Student: The target is the TonB C-terminal domain-containing protein from Paremcibacter congregatus: MMNIKHMIKIAVATALISLPFVSVNSASANEVADWQGKVGQKIAKKQIYPRSAMRKEIEGSAKIKVSIARTGEIKNFEMIEKTGHDVLDQEVPKLMDRLNPLPTPPASLTDDQLSFVMPISWRLQ

The starting nanobody, numbered sequentially along its chain, is: QVQLQESGGGLVQPGGSLRLSCAASGTTLSIWGMGWYRQAPGKERELVASILFDGRKIYAESVEGRFTISRDNVKNTLYLQMNSLKPEDTAMYYCRDIVTDSWGQGTQVTVSS

Co-folded model of the target and the binder:
Amino acid sequence: MMNIKHMIKIAVATALISLPFVSVNSASANEVADWQGKVGQKIAKKQIYPRSAMRKEIEGSAKIKVSIARTGEIKNFEMIEKTGHDVLDQEVPKLMDRLNPLPTPPASLTDDQLSFVMPISWRLQ
Amino acid sequence: QVQLQESGGGLVQPGGSLRLSCAASGTTLSIWGMGWYRQAPGKERELVASILFDGRKIYAESVEGRFTISRDNVKNTLYLQMNSLKPEDTAMYYCRDIVTDSWGQGTQVTVSS
Repeated sequence: MMNIKHMIKIAVATALISLPFVSVNSASANEVADWQGKVGQKIAKKQIYPRSAMRKEIEGSAKIKVSIARTGEIKNFEMIEKTGHDVLDQEVPKLMDRLNPLPTPPASLTDDQLSFVMPISWRLQ
Repeated sequence: QVQLQESGGGLVQPGGSLRLSCAASGTTLSIWGMGWYRQAPGKERELVASILFDGRKIYAESVEGRFTISRDNVKNTLYLQMNSLKPEDTAMYYCRDIVTDSWGQGTQVTVSS
């Protein structure tokens, strides 16, 4: 009986200690979503469909791991999933150069979130 | 042009559940970047949930633990599972493609006893 009271006190203290660590508020979530939208808009604006790929109806998708500075400068990138077509794969470094710098990330992104995977695709209608 | 069509809204009692769907069709420049927003009468449109382009999910604090966003890449459809609904969840719910900044027409969710 006495041990139950001590366990209850410990459980309450543990629950109170855990309360302060989650803070995903609507303002922070909006900032990250807006930033991703601006990145996507820049990709759409700077992306080029190579003319030879368009003529041959070559489509593909790549996944690019990108690391950026807090300023938005692209520090490095790695194509972790290639498109399967040389003509599209060769466009990726050119696109990265045209994208640099990315829009400045919000302060709510942590340092480890400044490395992320950016999917890029070339699709014909 | 990306076209977005929401469905699944309706009238539900407090504590109930609804599942919203957003079908995306048309020309797509990106394979990522969709989210759910809502607007209650007299309020600004606010983010409810979004999927980041690396697959991580973001939720507004007011819905965390109650709502779940997911995506079916084969059907190109975004979902929002809404559990433990409250009267303050009453709003018009919109699907958005973040990359093209495109919006659907919205689906009404009303939580009332």

Tutor: All structures and binding outcomes here are predictions, with no measurements behind them.

Student: How would glutamine in place of Thr27 (CDR1) and methionine in place of Asp54 (CDR2) change the interaction with the target?

Tutor: The starting design, our template, has no reliable pose, so neither old residue has known contacts. The pair is predicted to weaken the interaction, and no pose emerges to explain why.

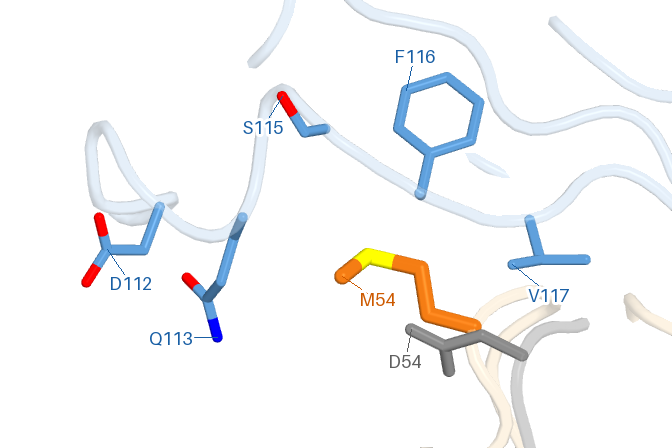
Methionine in place of Asp54, with the old side chain gray, the new one orange and target residues, including Gln113 and Phe116, blue. These views use one predicted model apiece and draw its polar contacts as dashes; the text goes by what most predictions agree on, which may be fewer bonds.

Student: Is the interaction likely to be reinforced by glycine in place of Phe53, in CDR2?

Tutor: No, likely undermined. The pose stays uncertain, though losing the ring may remove a useful hydrophobic surface.

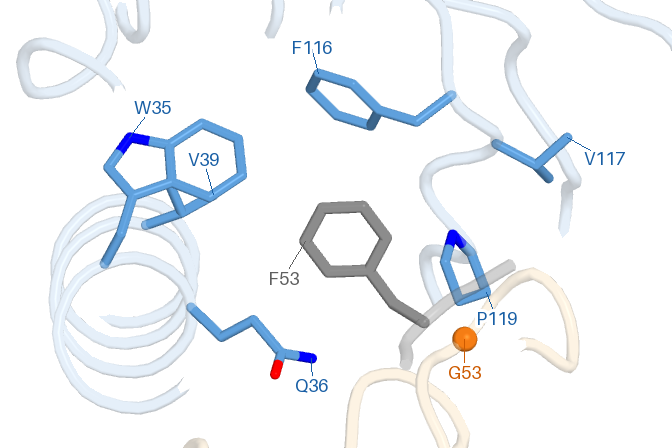
Glycine in place of Phe53, with target Trp35, Val39 and Phe116.

Student: How's binding affected by serine in place of neighboring Leu52?

Tutor: Negatively, in the prediction. This also removes hydrophobic bulk, but without a dependable pose that explanation is a guess.

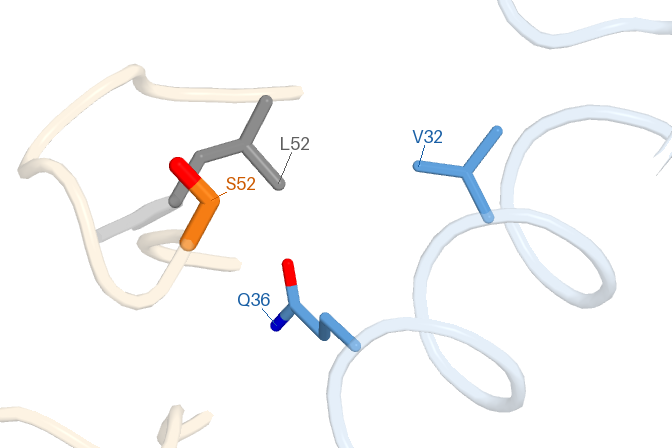
Serine in place of Leu52, with target Val32 and Gln36.

Student: Evaluate phenylalanine in place of Ile31 (CDR1) with glycine in place of Asp101 (CDR3): better binder, worse, or equivalent?

Tutor: Roughly equivalent, as modelled. Neither new residue keeps a steady contact with the target, and the template stays.

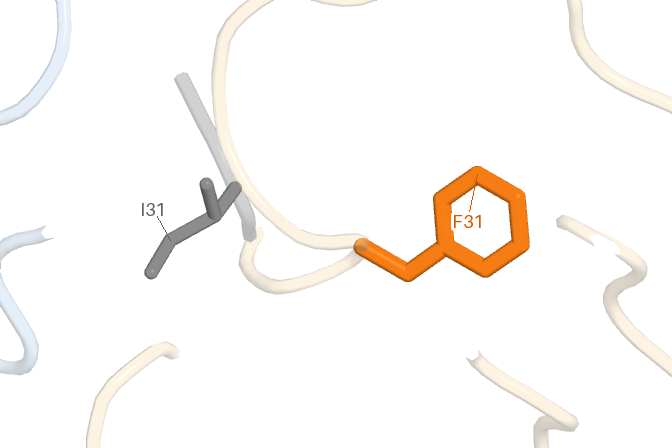
Phenylalanine in place of Ile31, with the old binder overlaid on the new pose and no target residue close enough to draw.

Student: Would tryptophan in place of Phe53, with tyrosine in place of Asp101, make a stronger or weaker candidate?

Tutor: Weaker, the predictions suggest. The added aromatic bulk brings no settled pose, and the two effects can't be separated.

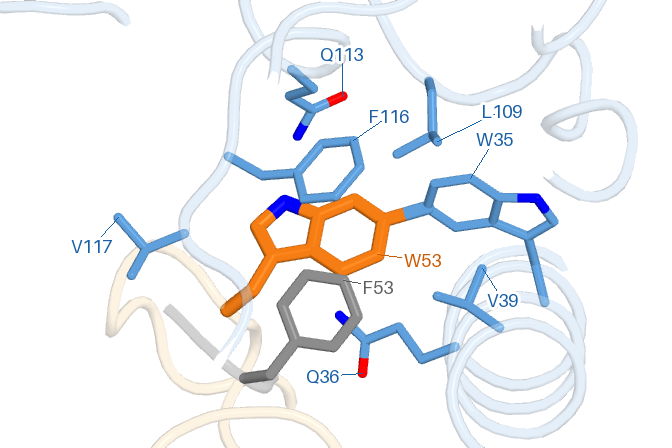
Tryptophan in place of Phe53, with target Trp35, Leu109 and Phe116.

Student: How would histidine in place of Thr27 and serine in place of Phe53 change the interaction?

Tutor: They are expected to weaken it. There is still no trustworthy pose to interpret.

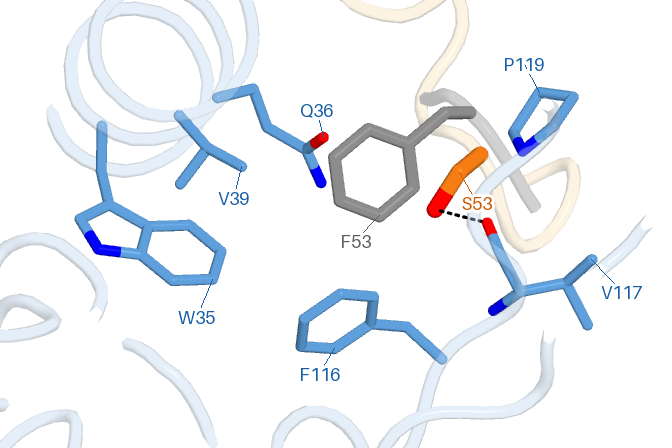
Serine in place of Phe53, with target Trp35, Val39 and Phe116.

Student: Is the interaction likely to be reinforced by tyrosine in place of Thr27?

Tutor: No, likely left about as is. The tyrosine only grazes target Gln125, probably too little to matter, so we keep the template.

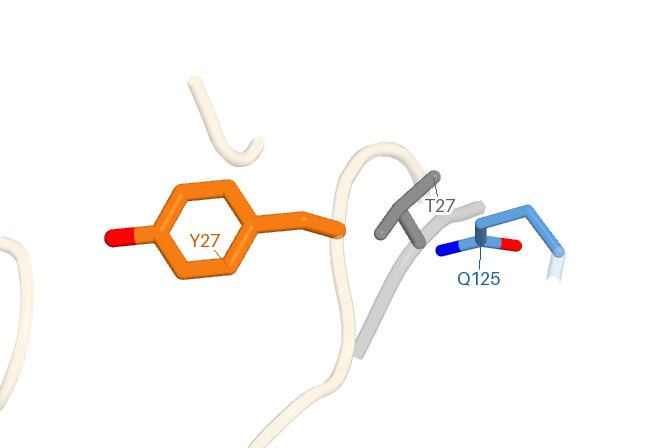
Tyrosine in place of Thr27, with target Gln125.

Student: How's binding affected by asparagine in place of Ile58 (CDR2) and tyrosine in place of Ile98 (CDR3)?

Tutor: Very positively, in the prediction. A pose emerges, with Asn58 against target Ala29 and Tyr98 against target Ala33. Those small helical residues plausibly let the binder come close, though neither mutation can take sole credit. Both enter the template.

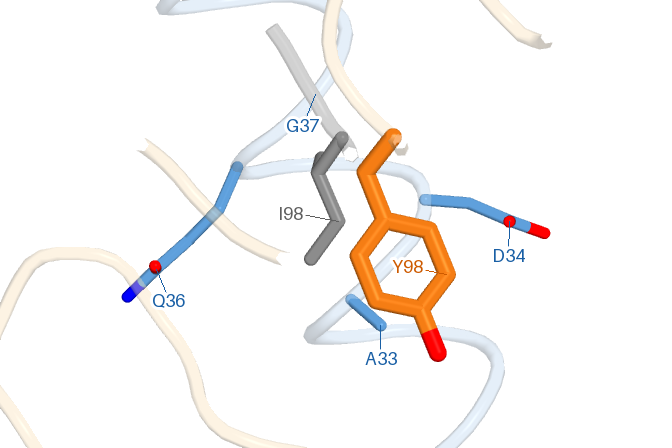
Tyrosine in place of Ile98, with target Ala33, Gln36 and Gly37.

Student: Arg56, in CDR2, only brushes target Val32, Leu109 and Gln113. Evaluate phenylalanine in its place.

Tutor: A better binder, as computed, and the new template. Phe56 packs against target Trp35, Leu109, Gln113 and Phe116, and its backbone hydrogen-bonds to Gln36. That largely hydrophobic patch probably suits a ring better than a charge.

The pose also shifts. Binder Leu47 and Ser50 now meet target Ala33, and Ser50 hydrogen-bonds to Gln36. Binder Leu52 leaves Ala33, and hydrogen bonds from Tyr37 to target Asn30 and from the Phe53 backbone to Gln36 disappear.

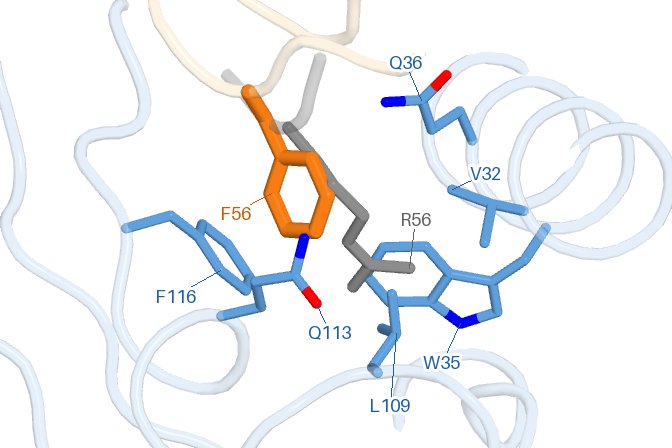
Phenylalanine in place of Arg56, with the old binder overlaid on the new pose, and target Trp35, Leu109 and Phe116.

Student: Leu29, in CDR1, rests on target Ala44, while Ser50, in CDR2, has those Ala33 and Gln36 contacts. Would phenylalanine in place of Leu29 and isoleucine in place of Ser50 make a stronger or weaker candidate?

Tutor: Much weaker, by prediction. The pose becomes unreliable again. Isoleucine cannot make serine's side-chain hydrogen bond and may crowd the helix, but Phe29 could also be responsible.

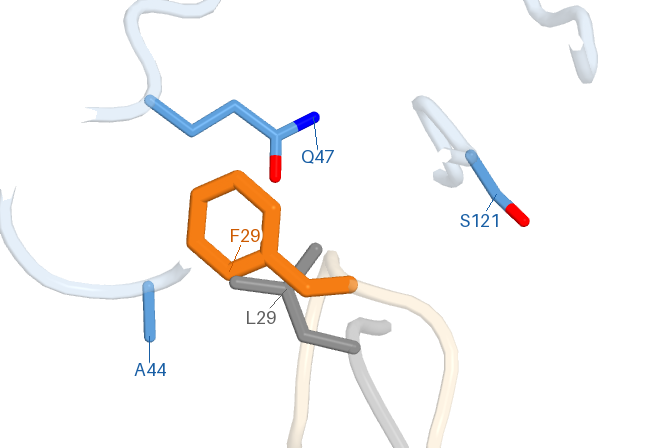
Phenylalanine in place of Leu29, with target Ala44, Gln47 and Ser121.

Student: Gly33, in CDR1, has no steady contact, and Lys57, in CDR2, grazes target Gln36. How would alanine in place of Gly33 and valine in place of Lys57 change the interaction?

Tutor: They are predicted to strengthen it, and both join the template. The new alanine lightly touches target Gln36, Gly37 and Gly40, Val57 still grazes Gln36, and binder Leu47 gains target Asn30. Such modest contacts explain little; perhaps the pair steadies the loops.

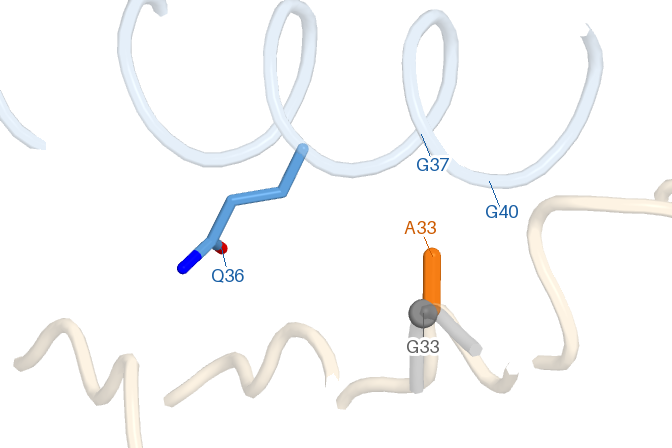
Alanine in place of binder Gly33, with target Gln36, Gly37 and Gly40.

Student: Phe53 now packs against target Ile43, Phe116, Met118 and Pro119. Is the interaction likely to be reinforced by leucine in its place?

Tutor: No, likely undermined severely. Leucine keeps only Phe116 of those partners, adding packing and a backbone hydrogen bond with target Gln36, while binder Leu52 loses target Trp35. Leucine is hydrophobic too, but apparently lacks the reach and shape to bridge the target's helix and strand.

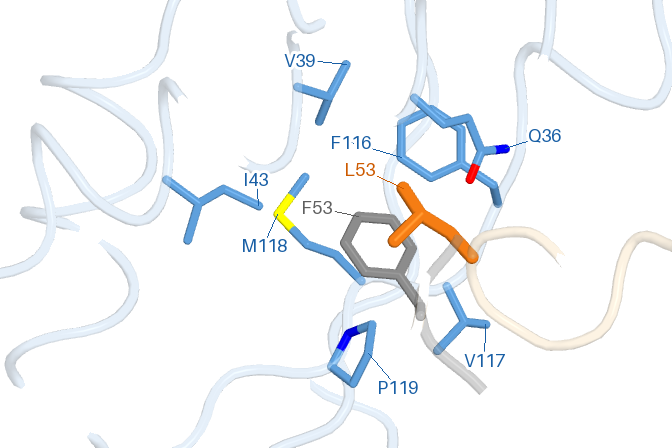
Leucine in place of Phe53, with target Ile43, Phe116, Met118 and Pro119.

Student: Thr28, in CDR1, makes no lasting contact. How's binding affected by tyrosine in its place?

Tutor: It isn't, really, in the prediction. Tyr28 packs against target Gln125, but this chain end may be too mobile to offer much. The template stays.

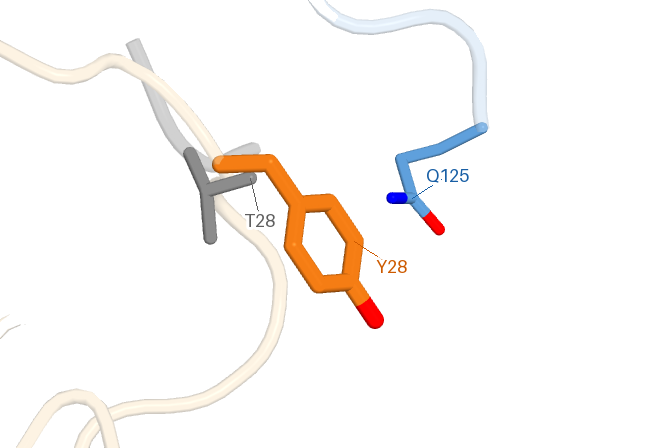
Tyrosine in place of Thr28, with target Gln125.

Student: Phe53 bridges helix and strand, and Phe56 covers target Trp35, Leu109, Gln113 and Phe116. Evaluate tryptophan in place of Phe53 with isoleucine in place of Phe56.

Tutor: A far worse binder, as modelled. Trp53 keeps the old partners and adds target Val39. Ile56 keeps its backbone hydrogen bond but loses Leu109 and Gln113. That loss is a plausible cause, yet tryptophan may fit poorly too, since it also appears in an earlier unfavorable round.

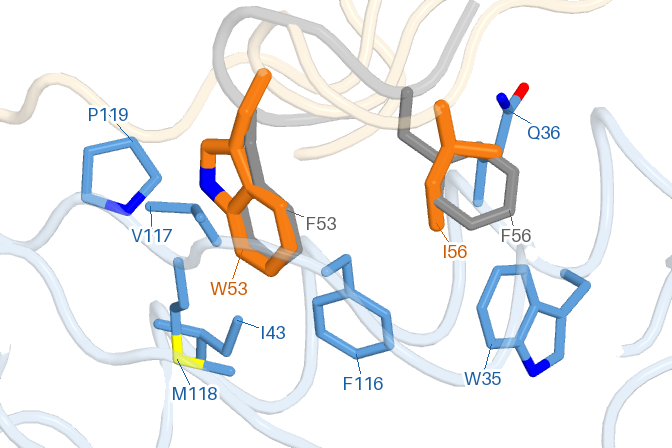
Tryptophan in place of Phe53 and isoleucine in place of Phe56, with target Trp35, Ile43, Phe116 and Met118.

Student: Ser30, in CDR1, has no steady contact, while Ser50 meets target Ala33 and Gln36. Would asparagine in place of Ser30 and tyrosine in place of Ser50 make a stronger or weaker candidate?

Tutor: Far weaker, it seems from the predictions. Asn30 of the binder skims target Gln47, Pro119, Ser121 and Arg123. Tyr50 packs on target Ala29 and Ala33 and hydrogen-bonds to the Ala29 backbone, but loses the Gln36 bond. The pose shifts, pulling binder Leu47 off both alanines and Leu52 off target Trp35. Space at position 50 may be tight, although neither larger residue is tried alone.

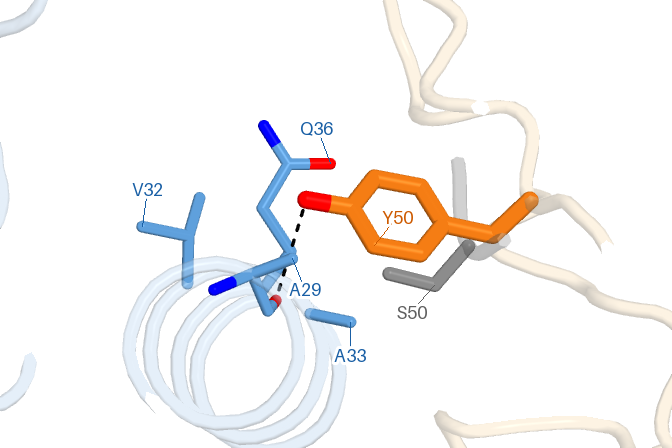
Tyrosine in place of Ser50, with target Ala29, Ala33 and Gln36.

Student: Asn58 packs on target Ala29 and Val32 and hydrogen-bonds to the Ala29 backbone. Tyr98 now lies on target Gly37, with a backbone hydrogen bond to Gln41. How would leucine in place of Asn58 and histidine in place of Tyr98 change the interaction?

Tutor: They are expected to weaken it greatly. Leu58 keeps the packing but not the hydrogen bond, and His98 moves to target Ala33. The pose shifts, and binder Ser50 loses both its contacts. The original pair probably helps hold the binder in register along the helix.

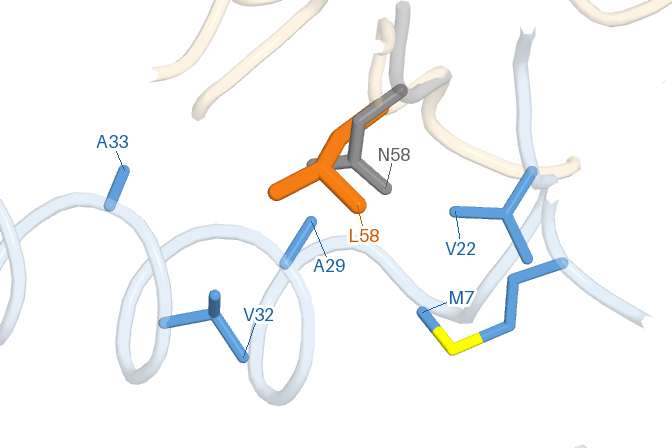
Leucine in place of Asn58, with the old binder overlaid on the new pose, and target Ala29, Val32 and Ala33.

Student: Gly26, in CDR1, has no steady contact, and Asp54 just brushes target Pro119. Is the interaction likely to be reinforced by arginine in place of Gly26 and threonine in place of Asp54?

Tutor: No, likely undermined badly. Arg26 finds no stable partner. Thr54 packs on target Gln36 and Phe116 and hydrogen-bonds to Gln36, but the pose shifts: binder Ser50 loses its own Gln36 bond, and both it and Leu47 leave target Ala33. The new contacts may displace more useful ones, though Arg26 could contribute.

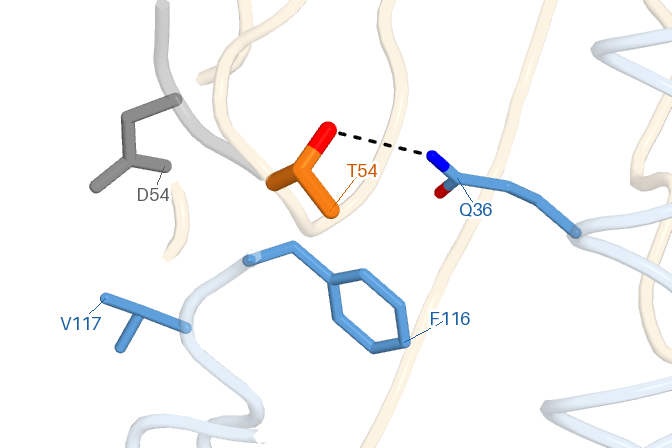
Threonine in place of Asp54, with the old binder overlaid on the new pose, and target Gln36, Phe116 and Val117.

Student: Which design comes out best overall?

Tutor: The template carrying Ala33, Phe56, Val57, Asn58 and Tyr98. It has a confidently modelled interface and is predicted to bind far better than the start: QVQLQESGGGLVQPGGSLRLSCAASGTTLSIWAMGWYRQAPGKERELVASILFDGFVNYAESVEGRFTISRDNVKNTLYLQMNSLKPEDTAMYYCRDYVTDSWGQGTQVTVSS

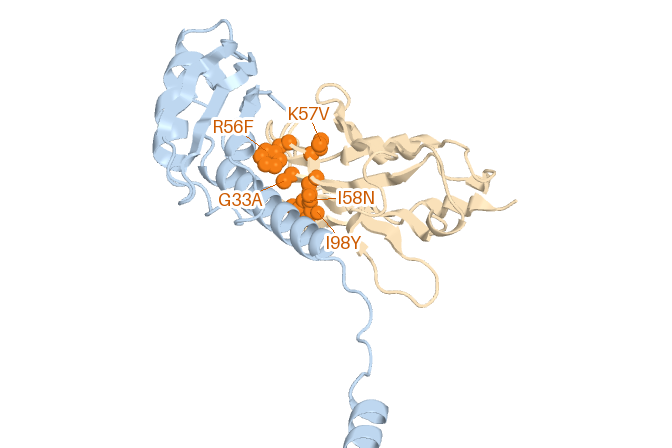
The final complex, with the target pale blue, the binder pale orange and side chains that differ from the start as orange spheres.

Student: So what does this target want from a binder?

Tutor: The predictions favor phenylalanine at binder positions 53 and 56. The first covers target Ile43, Phe116, Met118 and Pro119, and the second covers Trp35, Leu109, Gln113 and Phe116. Binder Leu52 adds hydrophobic packing on target Trp35, Gln36 and Val39.

Along the helix, they favor small, polar Ser50 bonding to target Gln36, Asn58 bonding to the Ala29 backbone, and Tyr98 lying over Gly37, though that evidence comes from paired mutations. Binder Val99 packs on target Gly40 and Gln41, while framework Leu47 covers Ala29, Asn30 and Ala33, and Glu61 hydrogen-bonds to Asn25.

They argue against shrinking either phenylalanine, enlarging position 50, or gaining a local contact at the cost of the helix contacts. Reaching for target Gln125 brings no clear predicted benefit.